Scientist: What surface does this nanobody cover on its target, 5-carboxymethyl-2-hydroxymuconate isomerase from Gammaproteobacteria? Here are the sequences.

Target: MPHCIIEYSATITESLPVEQLMHAVYKGANQSELFAAADIKVRACAYDEFYLPGAEHVFIHVNLKILSGRDLSQRKVLSDSVSNQLERLGIENAAITVEVTKIEKESYVKKITSVA

Starting nanobody: QVQLVESGGGLVQAGGSLRLACIASGRTISDYDMAWFRQAPGKEREFVAAIGSIFGFTYYGESVKGRFTISRDNAKNTVYLQMNRLKPEDTAVYFCAATTLVLTPDLREGDVDFWGQGTQVTVSS

Here is the predicted structure of the unmutated complex.
């Protein structure tokens, strides 16, 4: 169960497939060792309109939504791991930010459907 | 800790083909991006090919592009390198490699976390 949600400047995909962003985030979440690989969900949404102050020309922001129960140290390891993989992609003049959002475990539901 | 064991090396005449296999144990290869490197005598290890863990991105060294194909079989925990139209300059020890870092086109020896022992490939003219 982590839901990894990527928001990014659309112009990034002129030189980098969106699948690479998702791959980096997946690798970072997996390397934290907090989750089974099969539980990691990743999705991305491009923004055509944005403003960034200073020398930053593009952004990548990741929200890692995880079930409650992890402490601050575990959450920091997770956000560091994801940001490090994104940094490796070598996107120049990029603002990379990662946050961790707790999902209330008691109200969370997951169902998997199948067709026979 | 993943352990990597290569097989399939040997002697082959120029123009021939070989298929290398790298069998992993200890951990699943789905946790890693996987690669092949090679080292000729007296030279540094050279990148050959790499394959990503979830989207199947592949990268090839310029000298092997079009001749070599990397693939993975997660069910068998194995990575393959199909080498076609072999040349004498392909003679080297071929190493399987695993990395926790995301693949980029410039994957280097220093980016690798785990290495196999290597398998010798010799291409005779």
């Amino acid at each position: 169960m982590p839901h990894c949600i990527i928001e990014y400047s659309a112009t990034i995909t002129e030189s980098l497939p969106v699948e690479q962003l998702m791959h980096a985030v997946y690798k970072g979440a997996n390397q934290s060792e907090l989750f089974a690989a099969a539980d990691i969900k990743v999705r991305a949404c491009a923004y055509d309109e944005f403003y960034l102050p200073g020398a930053e020309h593009v952004f990548i922001h990741v929200n890692l939504k995880i079930l409650s129960g992890r402490d601050l140290s575990q959450r920091k390891v997770l956000s560091d791991s994801v940001s490090n993989q994104l940094e490796r992609l070598g996107i120049e003049n990029a603002a990379i930010t990662v946050e961790v959002t707790k999902i209330e475990k008691e109200s969370y539901v997951k169902k998997i459907t199948s067709v026979a | 800790q993943v352990q990597l064991v290569e097989s399939g090396g040997g002697l082959v005449q120029a123009g021939g083909s070989l298929r290398l296999a790298c069998i992993a144990s200890g951990r699943t290869i789905s946790d890693y991006d996987m690669a092949w490197f090679r080292q000729a005598p007296g030279k540094e290890r050279e990148f050959v090919a790499a394959i990503g863990s979830i989207f199947g991105f592949t990268y090839y060294g310029e000298s092997v592009k079009g001749r070599f194909t990397i693939s993975r079989d997660n069910a068998k925990n194995t990575v393959y390198l199909q080498m076609n139209r072999l040349k004498p300059e392909d003679t080297a020890v071929y190493f399987c490699a695993a990395t926790t870092l995301v693949l980029t086109p410039d994957l280097r020896e220093g980016d690798v976390d785990f290495w196999g022992q290597g398998t010798q490939v010799t291409v005779s003219s």

Colleague: It covers two helical stretches of the target, Glu19 to Gln31 and Gln85 to Leu89. CDR1 and CDR2 lie mainly against the first, and CDR3 spans both. Numbering is sequential along each chain, with no antibody scheme. All the structures and outcomes here are computed, and none is measured.

Scientist: The first step changes the binder's glycine 52 to alanine and threonine 104 to isoleucine. They only graze the target's His23 and Arg88, respectively. What happens?

Colleague: The pair is predicted to be beneficial and becomes the baseline, the best design so far. Ala52 still just brushes His23, while Ile104 packs against Arg88. Isoleucine probably suits the nonpolar stem of that arginine, though either mutation could contribute.

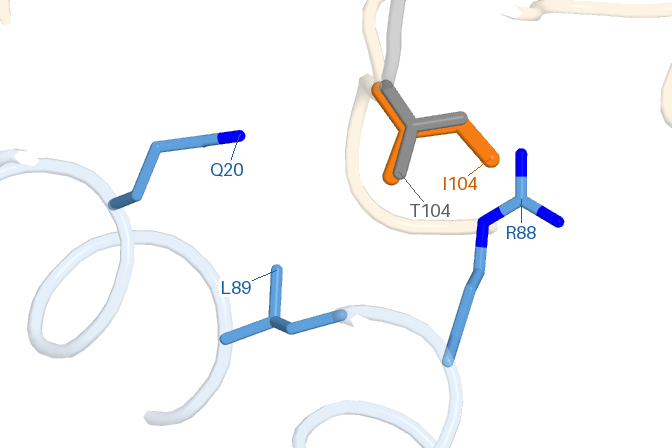
Threonine 104 to isoleucine near Gln20, Arg88 and Leu89, with the old side chain gray, the new one orange and target residues blue. The close-ups each come from a single predicted structure, whose polar contacts are dashed; the text follows the consensus of the predictions, so the two can differ.

Scientist: Next come serine 53 to tyrosine, tyrosine 59 to lysine and leucine 101 to methionine. Ser53 skims the target's His23, Tyr26 and Lys27, Tyr59 hydrogen-bonds to Gln20, and Leu101 rests on Arg88.

Colleague: This is predicted to be strongly deleterious. Tyr53 packs against Tyr26 and Lys27, and Met101 keeps Arg88 while its backbone bonds to Lys27. But Lys59 loses the Gln20 bond, and the binder's Asp33, Phe55 and Val102 give up contacts. The new packing may come at the expense of the surrounding fit.

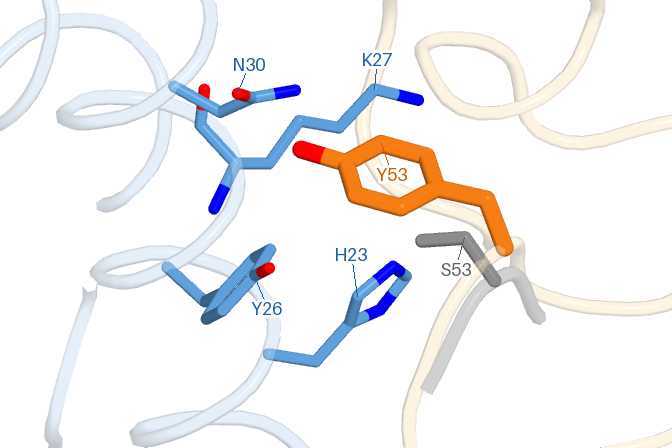
Serine 53 to tyrosine, with the target's His23, Tyr26, Lys27 and Asn30.

Scientist: What about tyrosine 32 to aspartate, leucine 107 to valine and aspartate 111 to asparagine? Tyr32 grazes the target's Lys27, Leu107 grazes Arg88, and Asp111 packs and forms a salt bridge with Arg88.

Colleague: Together they are predicted to be highly deleterious, leaving no reliable pose. Uncharged asparagine cannot keep the salt bridge, a plausible cause, but the other mutations may share the blame.

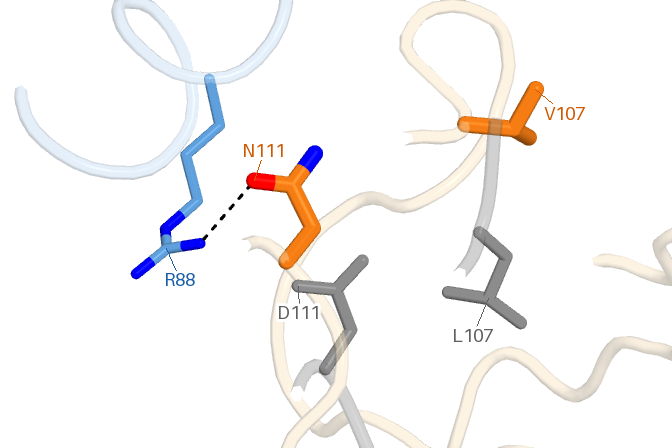
Aspartate 111 to asparagine and leucine 107 to valine, with the target's Arg88.

Scientist: And serine 53 to arginine alone, where serine lightly touches the target's His23, Tyr26 and Lys27?

Colleague: That is predicted to be severely deleterious, and the binder cannot be placed with confidence. Space may be short here, which would also fit the tyrosine result, and arginine brings positive charge near Lys27.

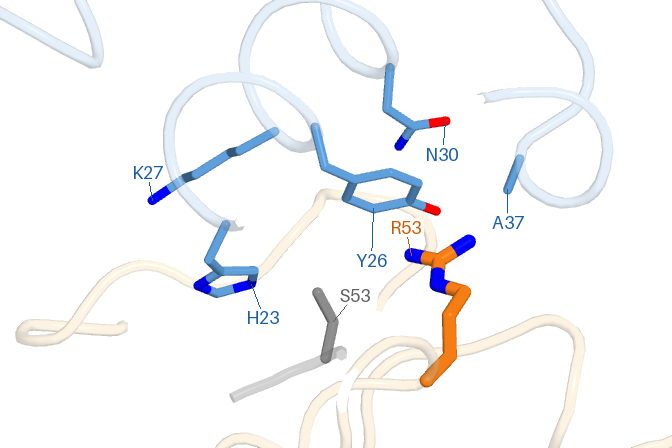
Serine 53 to arginine, with the target's His23, Tyr26, Lys27 and Asn30.

Scientist: Now leucine 101 to tryptophan and leucine 103 to isoleucine. The first packs on the target's Arg88, and the second bonds to Gln20 through its backbone.

Colleague: The step is predicted to be neutral, so the baseline stands. Trp101 spreads across the target's Asn84, Gln85 and Arg88, Ile103 keeps the backbone bond, and the binder's Thr100 gains one to Lys27. There seems to be room for a ring, but the extra contact brings no net gain.

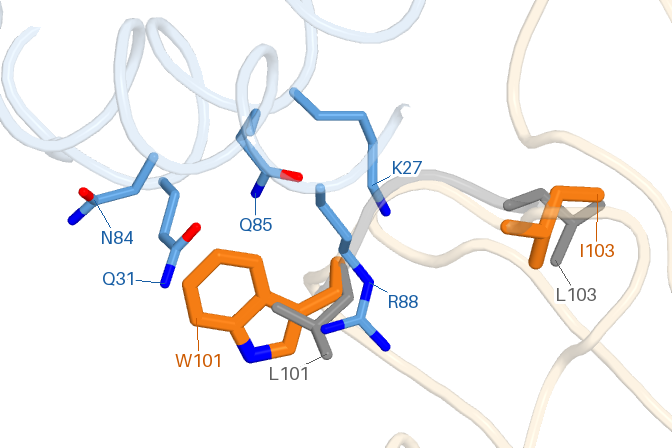
Leucine 101 to tryptophan and leucine 103 to isoleucine, with the target's Asn84, Gln85 and Arg88.

Scientist: How about isoleucine 54 to asparagine and isoleucine 104 to tyrosine? Ile54 lies against the target's His23 and Tyr26, and Ile104 against Arg88.

Colleague: The combination is predicted to be strongly deleterious, with no dependable pose. Asparagine may cover the target's rings poorly, or tyrosine may be too bulky beside Arg88.

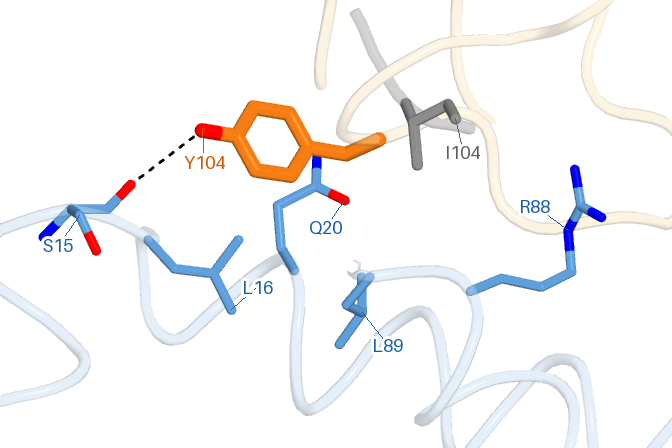
Isoleucine 104 to tyrosine, with the target's Gln20, Arg88 and Leu89.

Scientist: Then tyrosine 32 to histidine, valine 102 to serine and leucine 103 to phenylalanine. Tyr32 brushes the target's Lys27, and Leu103 has its backbone bond to Gln20. Val102 packs against His23, Ala24, Arg88 and Leu89, with backbone bonds to Gln85 and Arg88.

Colleague: These are predicted to be deleterious by a wide margin, and no convincing complex emerges. Valine supplies a nonpolar plug between the two helices, so small, polar serine is my main suspect, although it is never tested alone.

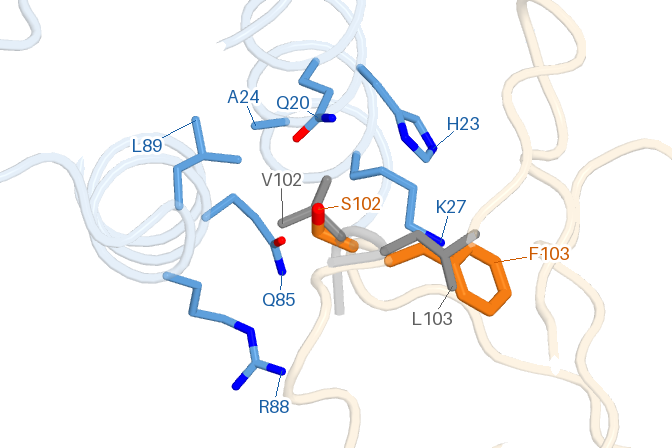
Valine 102 to serine and leucine 103 to phenylalanine, with the target's Gln20, His23, Ala24, Arg88 and Leu89.

Scientist: Threonine 99 bonds to the target's Lys27 through its backbone. What does threonine 99 to lysine do?

Colleague: It is predicted to be severely deleterious, and the pose becomes uncertain. The contacts don't explain this, since lysine has the same backbone. Perhaps the threonine side chain helps shape CDR3.

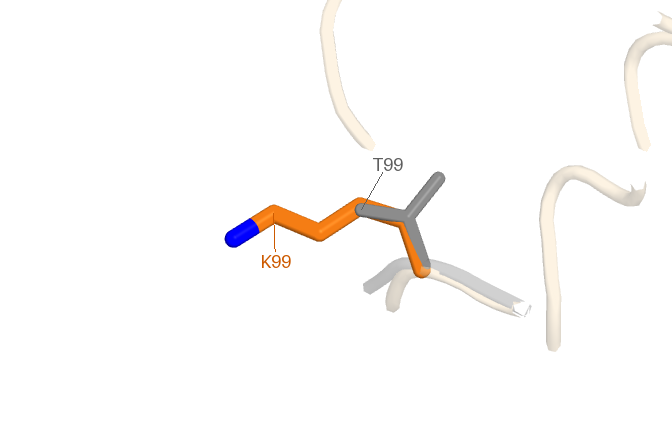
Threonine 99 to lysine, laid onto the earlier design's pose, with no target residue close enough to draw.

Scientist: In CDR2, the binder's Phe57 packs against the target's Glu19 and Gln20. What of phenylalanine 57 to isoleucine?

Colleague: This mutation is predicted to be beneficial and joins the baseline. Ile57 keeps Glu19 and trades Gln20 for His23. A compact, branched side chain probably fits this part of the helix better than a flat ring.

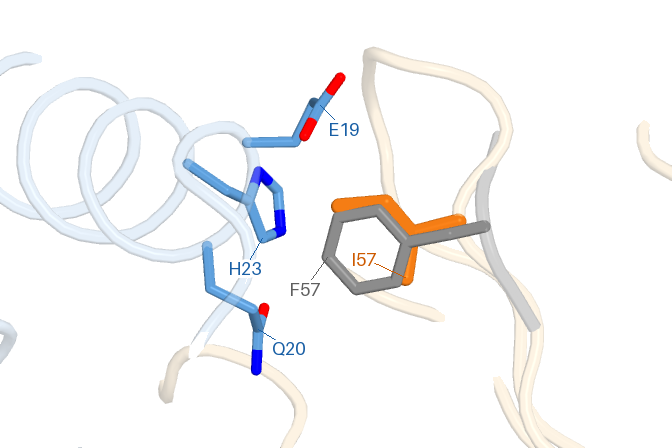
Phenylalanine 57 to isoleucine, with the target's Glu19, Gln20 and His23.

Scientist: Take isoleucine 54 to valine, isoleucine 104 to tryptophan and aspartate 111 to glutamate. Ile54 contacts the target's His23 and Tyr26, Ile104 packs on Arg88, and Asp111 pairs with that arginine's charge.

Colleague: The set is predicted to be highly deleterious and yields no trustworthy pose. Valine and glutamate preserve the chemistry but alter the reach. Tryptophan is the most drastic change, and it echoes the earlier step with a ring at 104.

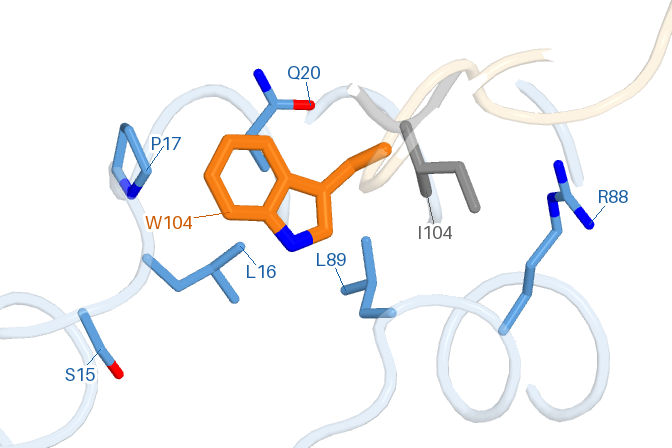
Isoleucine 104 to tryptophan, with the target's Pro17, Gln20, Arg88 and Leu89.

Scientist: What follows from serine 53 to asparagine and phenylalanine 55 to leucine? Ser53 has only its light contacts, while Phe55 packs against the target's Met22 and His23.

Colleague: This is predicted to be deleterious, though less drastically. Asn53 hydrogen-bonds to His23 and Leu55 touches Glu19, Met22 and His23, but the binder's Asp33 stops packing on His23. A larger residue at 53 may crowd that spot, or leucine may replace the ring imperfectly.

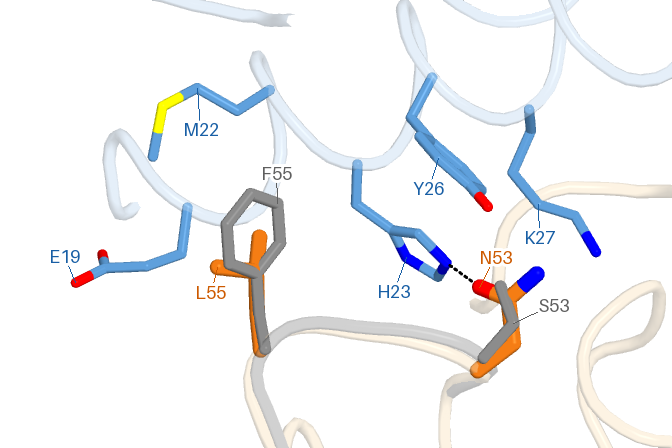
Phenylalanine 55 to leucine and serine 53 to asparagine, with the target's Glu19, Met22 and His23.

Scientist: Next are the binder's arginine 27 to phenylalanine, tyrosine 59 to histidine and leucine 101 to tyrosine. Arg27 has no steady contact in this baseline, Tyr59 bonds to the target's Gln20, and Leu101 leans on Arg88.

Colleague: The trio is predicted to be strongly deleterious. Phe27 makes no steady contact either, and His59 and Tyr101 retain their predecessors' partners. However, the binder's Thr100 loses its packing on the target's Gln31, and the binder's Arg108 comes close to Arg88. Repulsion between those arginines could contribute.

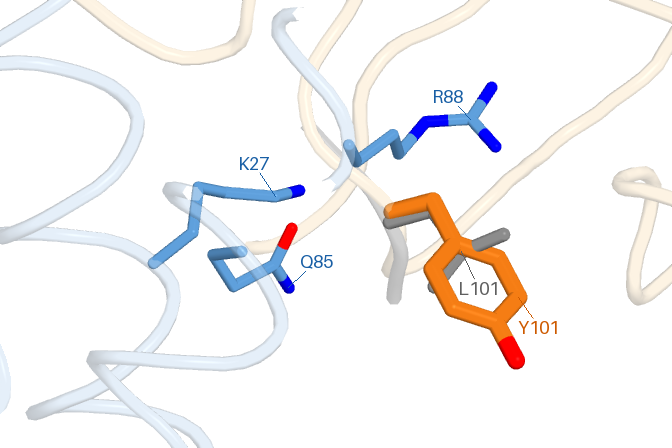
Leucine 101 to tyrosine, with the target's Lys27, Gln85 and Arg88.

Scientist: The binder's Asp33 packs against the target's His23 and Lys27, hydrogen-bonding to the first and forming a salt bridge with the second. What about aspartate 33 to tyrosine?

Colleague: It is predicted to be severely deleterious, with no credible placement of the binder. Tyrosine removes the negative charge and adds bulk, and either could disrupt this site.

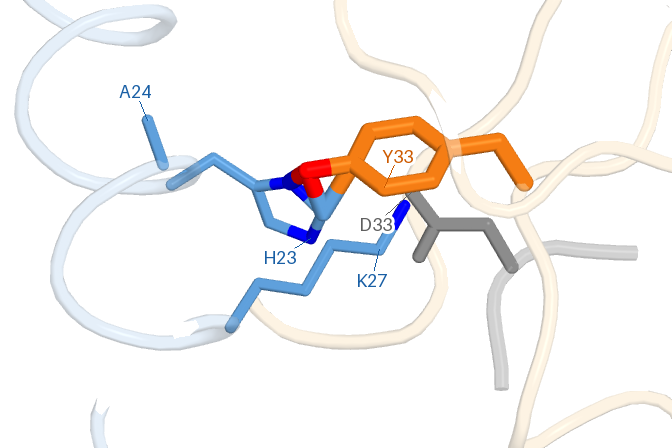
Aspartate 33 to tyrosine, with the target's His23, Ala24 and Lys27.

Scientist: And isoleucine 104 to phenylalanine by itself, where isoleucine packs on the target's Arg88?

Colleague: That is predicted to be highly deleterious. Phe104 still touches Arg88, but contacts shift elsewhere. The binder's Ser53 gains a bond to His23 and Tyr59 packs on Gln20, while Asp33 loses packing on His23 and Thr100 swaps packing on Gln31 for a backbone bond. A ring here seems to unsettle the wider fit, consistent with the tyrosine and tryptophan steps.

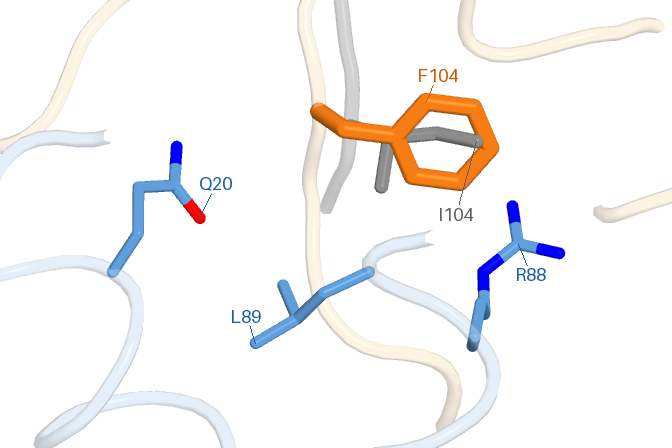
Isoleucine 104 to phenylalanine, with the target's Gln20, Arg88 and Leu89.

Scientist: What about aspartate 33 to serine, again replacing the partner of the target's His23 and Lys27?

Colleague: This is predicted to be strongly deleterious, and no pose is well supported. Since a small replacement fares badly too, bulk alone cannot explain the tyrosine result. The carboxylate's pairing with Lys27 and His23 probably matters most.

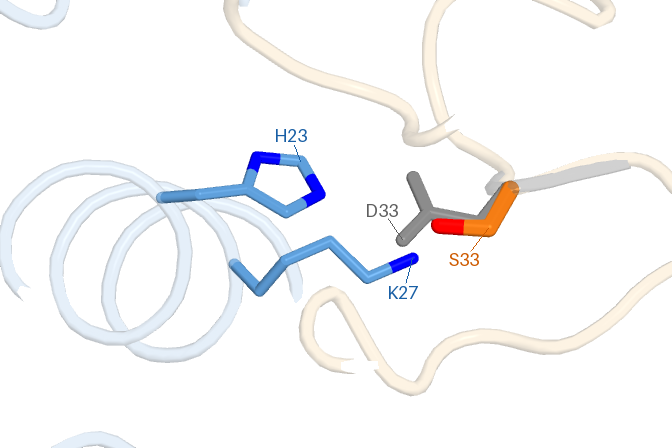
Aspartate 33 to serine, laid onto the earlier design's pose, with the target's His23 and Lys27.

Scientist: Consider tyrosine 32 to phenylalanine, isoleucine 54 to threonine and leucine 103 to isoleucine. Tyr32 grazes the target's Lys27, Ile54 packs against His23 and Tyr26, and Leu103's backbone bonds to Gln20.

Colleague: The step is predicted to be beneficial, and all three enter the baseline. Phe32 and Ile103 keep the old contacts, while the binder's Val102 stops packing on His23. Thr54 holds Tyr26 and now hydrogen-bonds to His23. Combining a branched shape with a hydroxyl may be the advantage, but no variant isolates it.

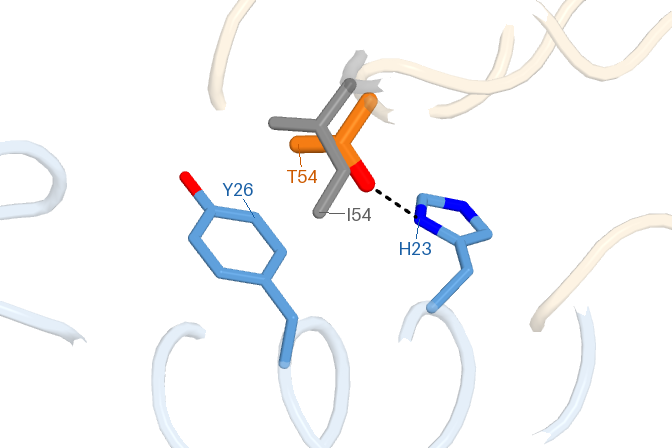
Isoleucine 54 to threonine, with the target's His23 and Tyr26.

Scientist: Then threonine 54 to valine, leucine 101 to serine and aspartate 111 to glycine? Thr54 engages the target's His23 and Tyr26, and the other two contact Arg88, Asp111 through a salt bridge.

Colleague: They are predicted to be severely deleterious, with no secure pose. Valine lacks the hydroxyl for His23, serine offers little packing, and glycine cannot form a salt bridge. Any of these losses could be responsible.

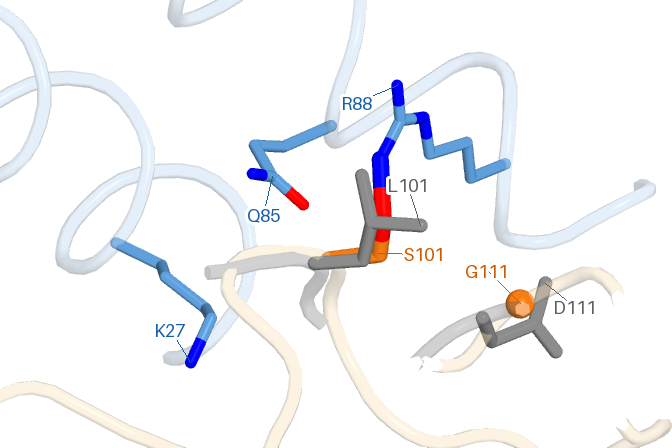
Leucine 101 to serine and aspartate 111 to glycine, with the target's Lys27, Gln85 and Arg88.

Scientist: Which design comes out best overall?

Colleague: The one carrying Phe32, Ala52, Thr54, Ile57, Ile103 and Ile104. It is predicted to be far better than the start, with a confidently modelled interface.

Final nanobody: QVQLVESGGGLVQAGGSLRLACIASGRTISDFDMAWFRQAPGKEREFVAAIASTFGITYYGESVKGRFTISRDNAKNTVYLQMNRLKPEDTAVYFCAATTLVIIPDLREGDVDFWGQGTQVTVSS

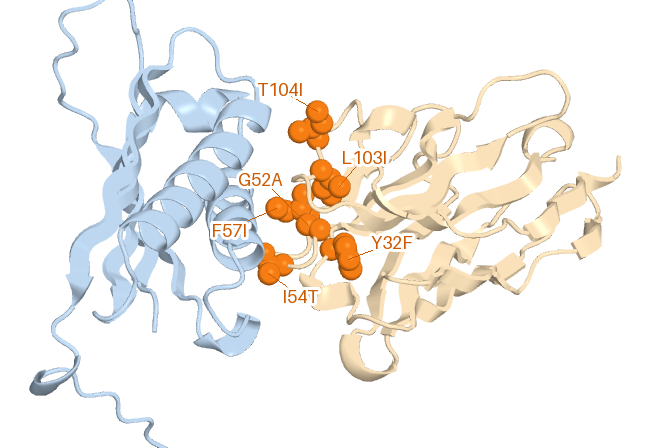
The final complex, with the target pale blue, the binder pale orange and side chains that differ from the start as orange spheres.

Scientist: So what does this target want from a binder?

Colleague: The predictions favor aspartates facing its positive charges: binder Asp33 for Lys27 and His23, and, on evidence from combined mutations only, Asp111 for Arg88. They favor compact, branched nonpolar side chains, with Val102 between the helices, Ile104 on Arg88, and Ile57 on Glu19 and His23. The best design also has Phe55 on Met22, hydrogen bonds from Thr54 to His23 and Tyr59 to Gln20, and CDR3 backbone bonds to both helices.

They argue against rings at binder position 104, enlarging Ser53, lysine at 99, and giving up either aspartate. Added contacts seem worthwhile only when the surrounding fit survives.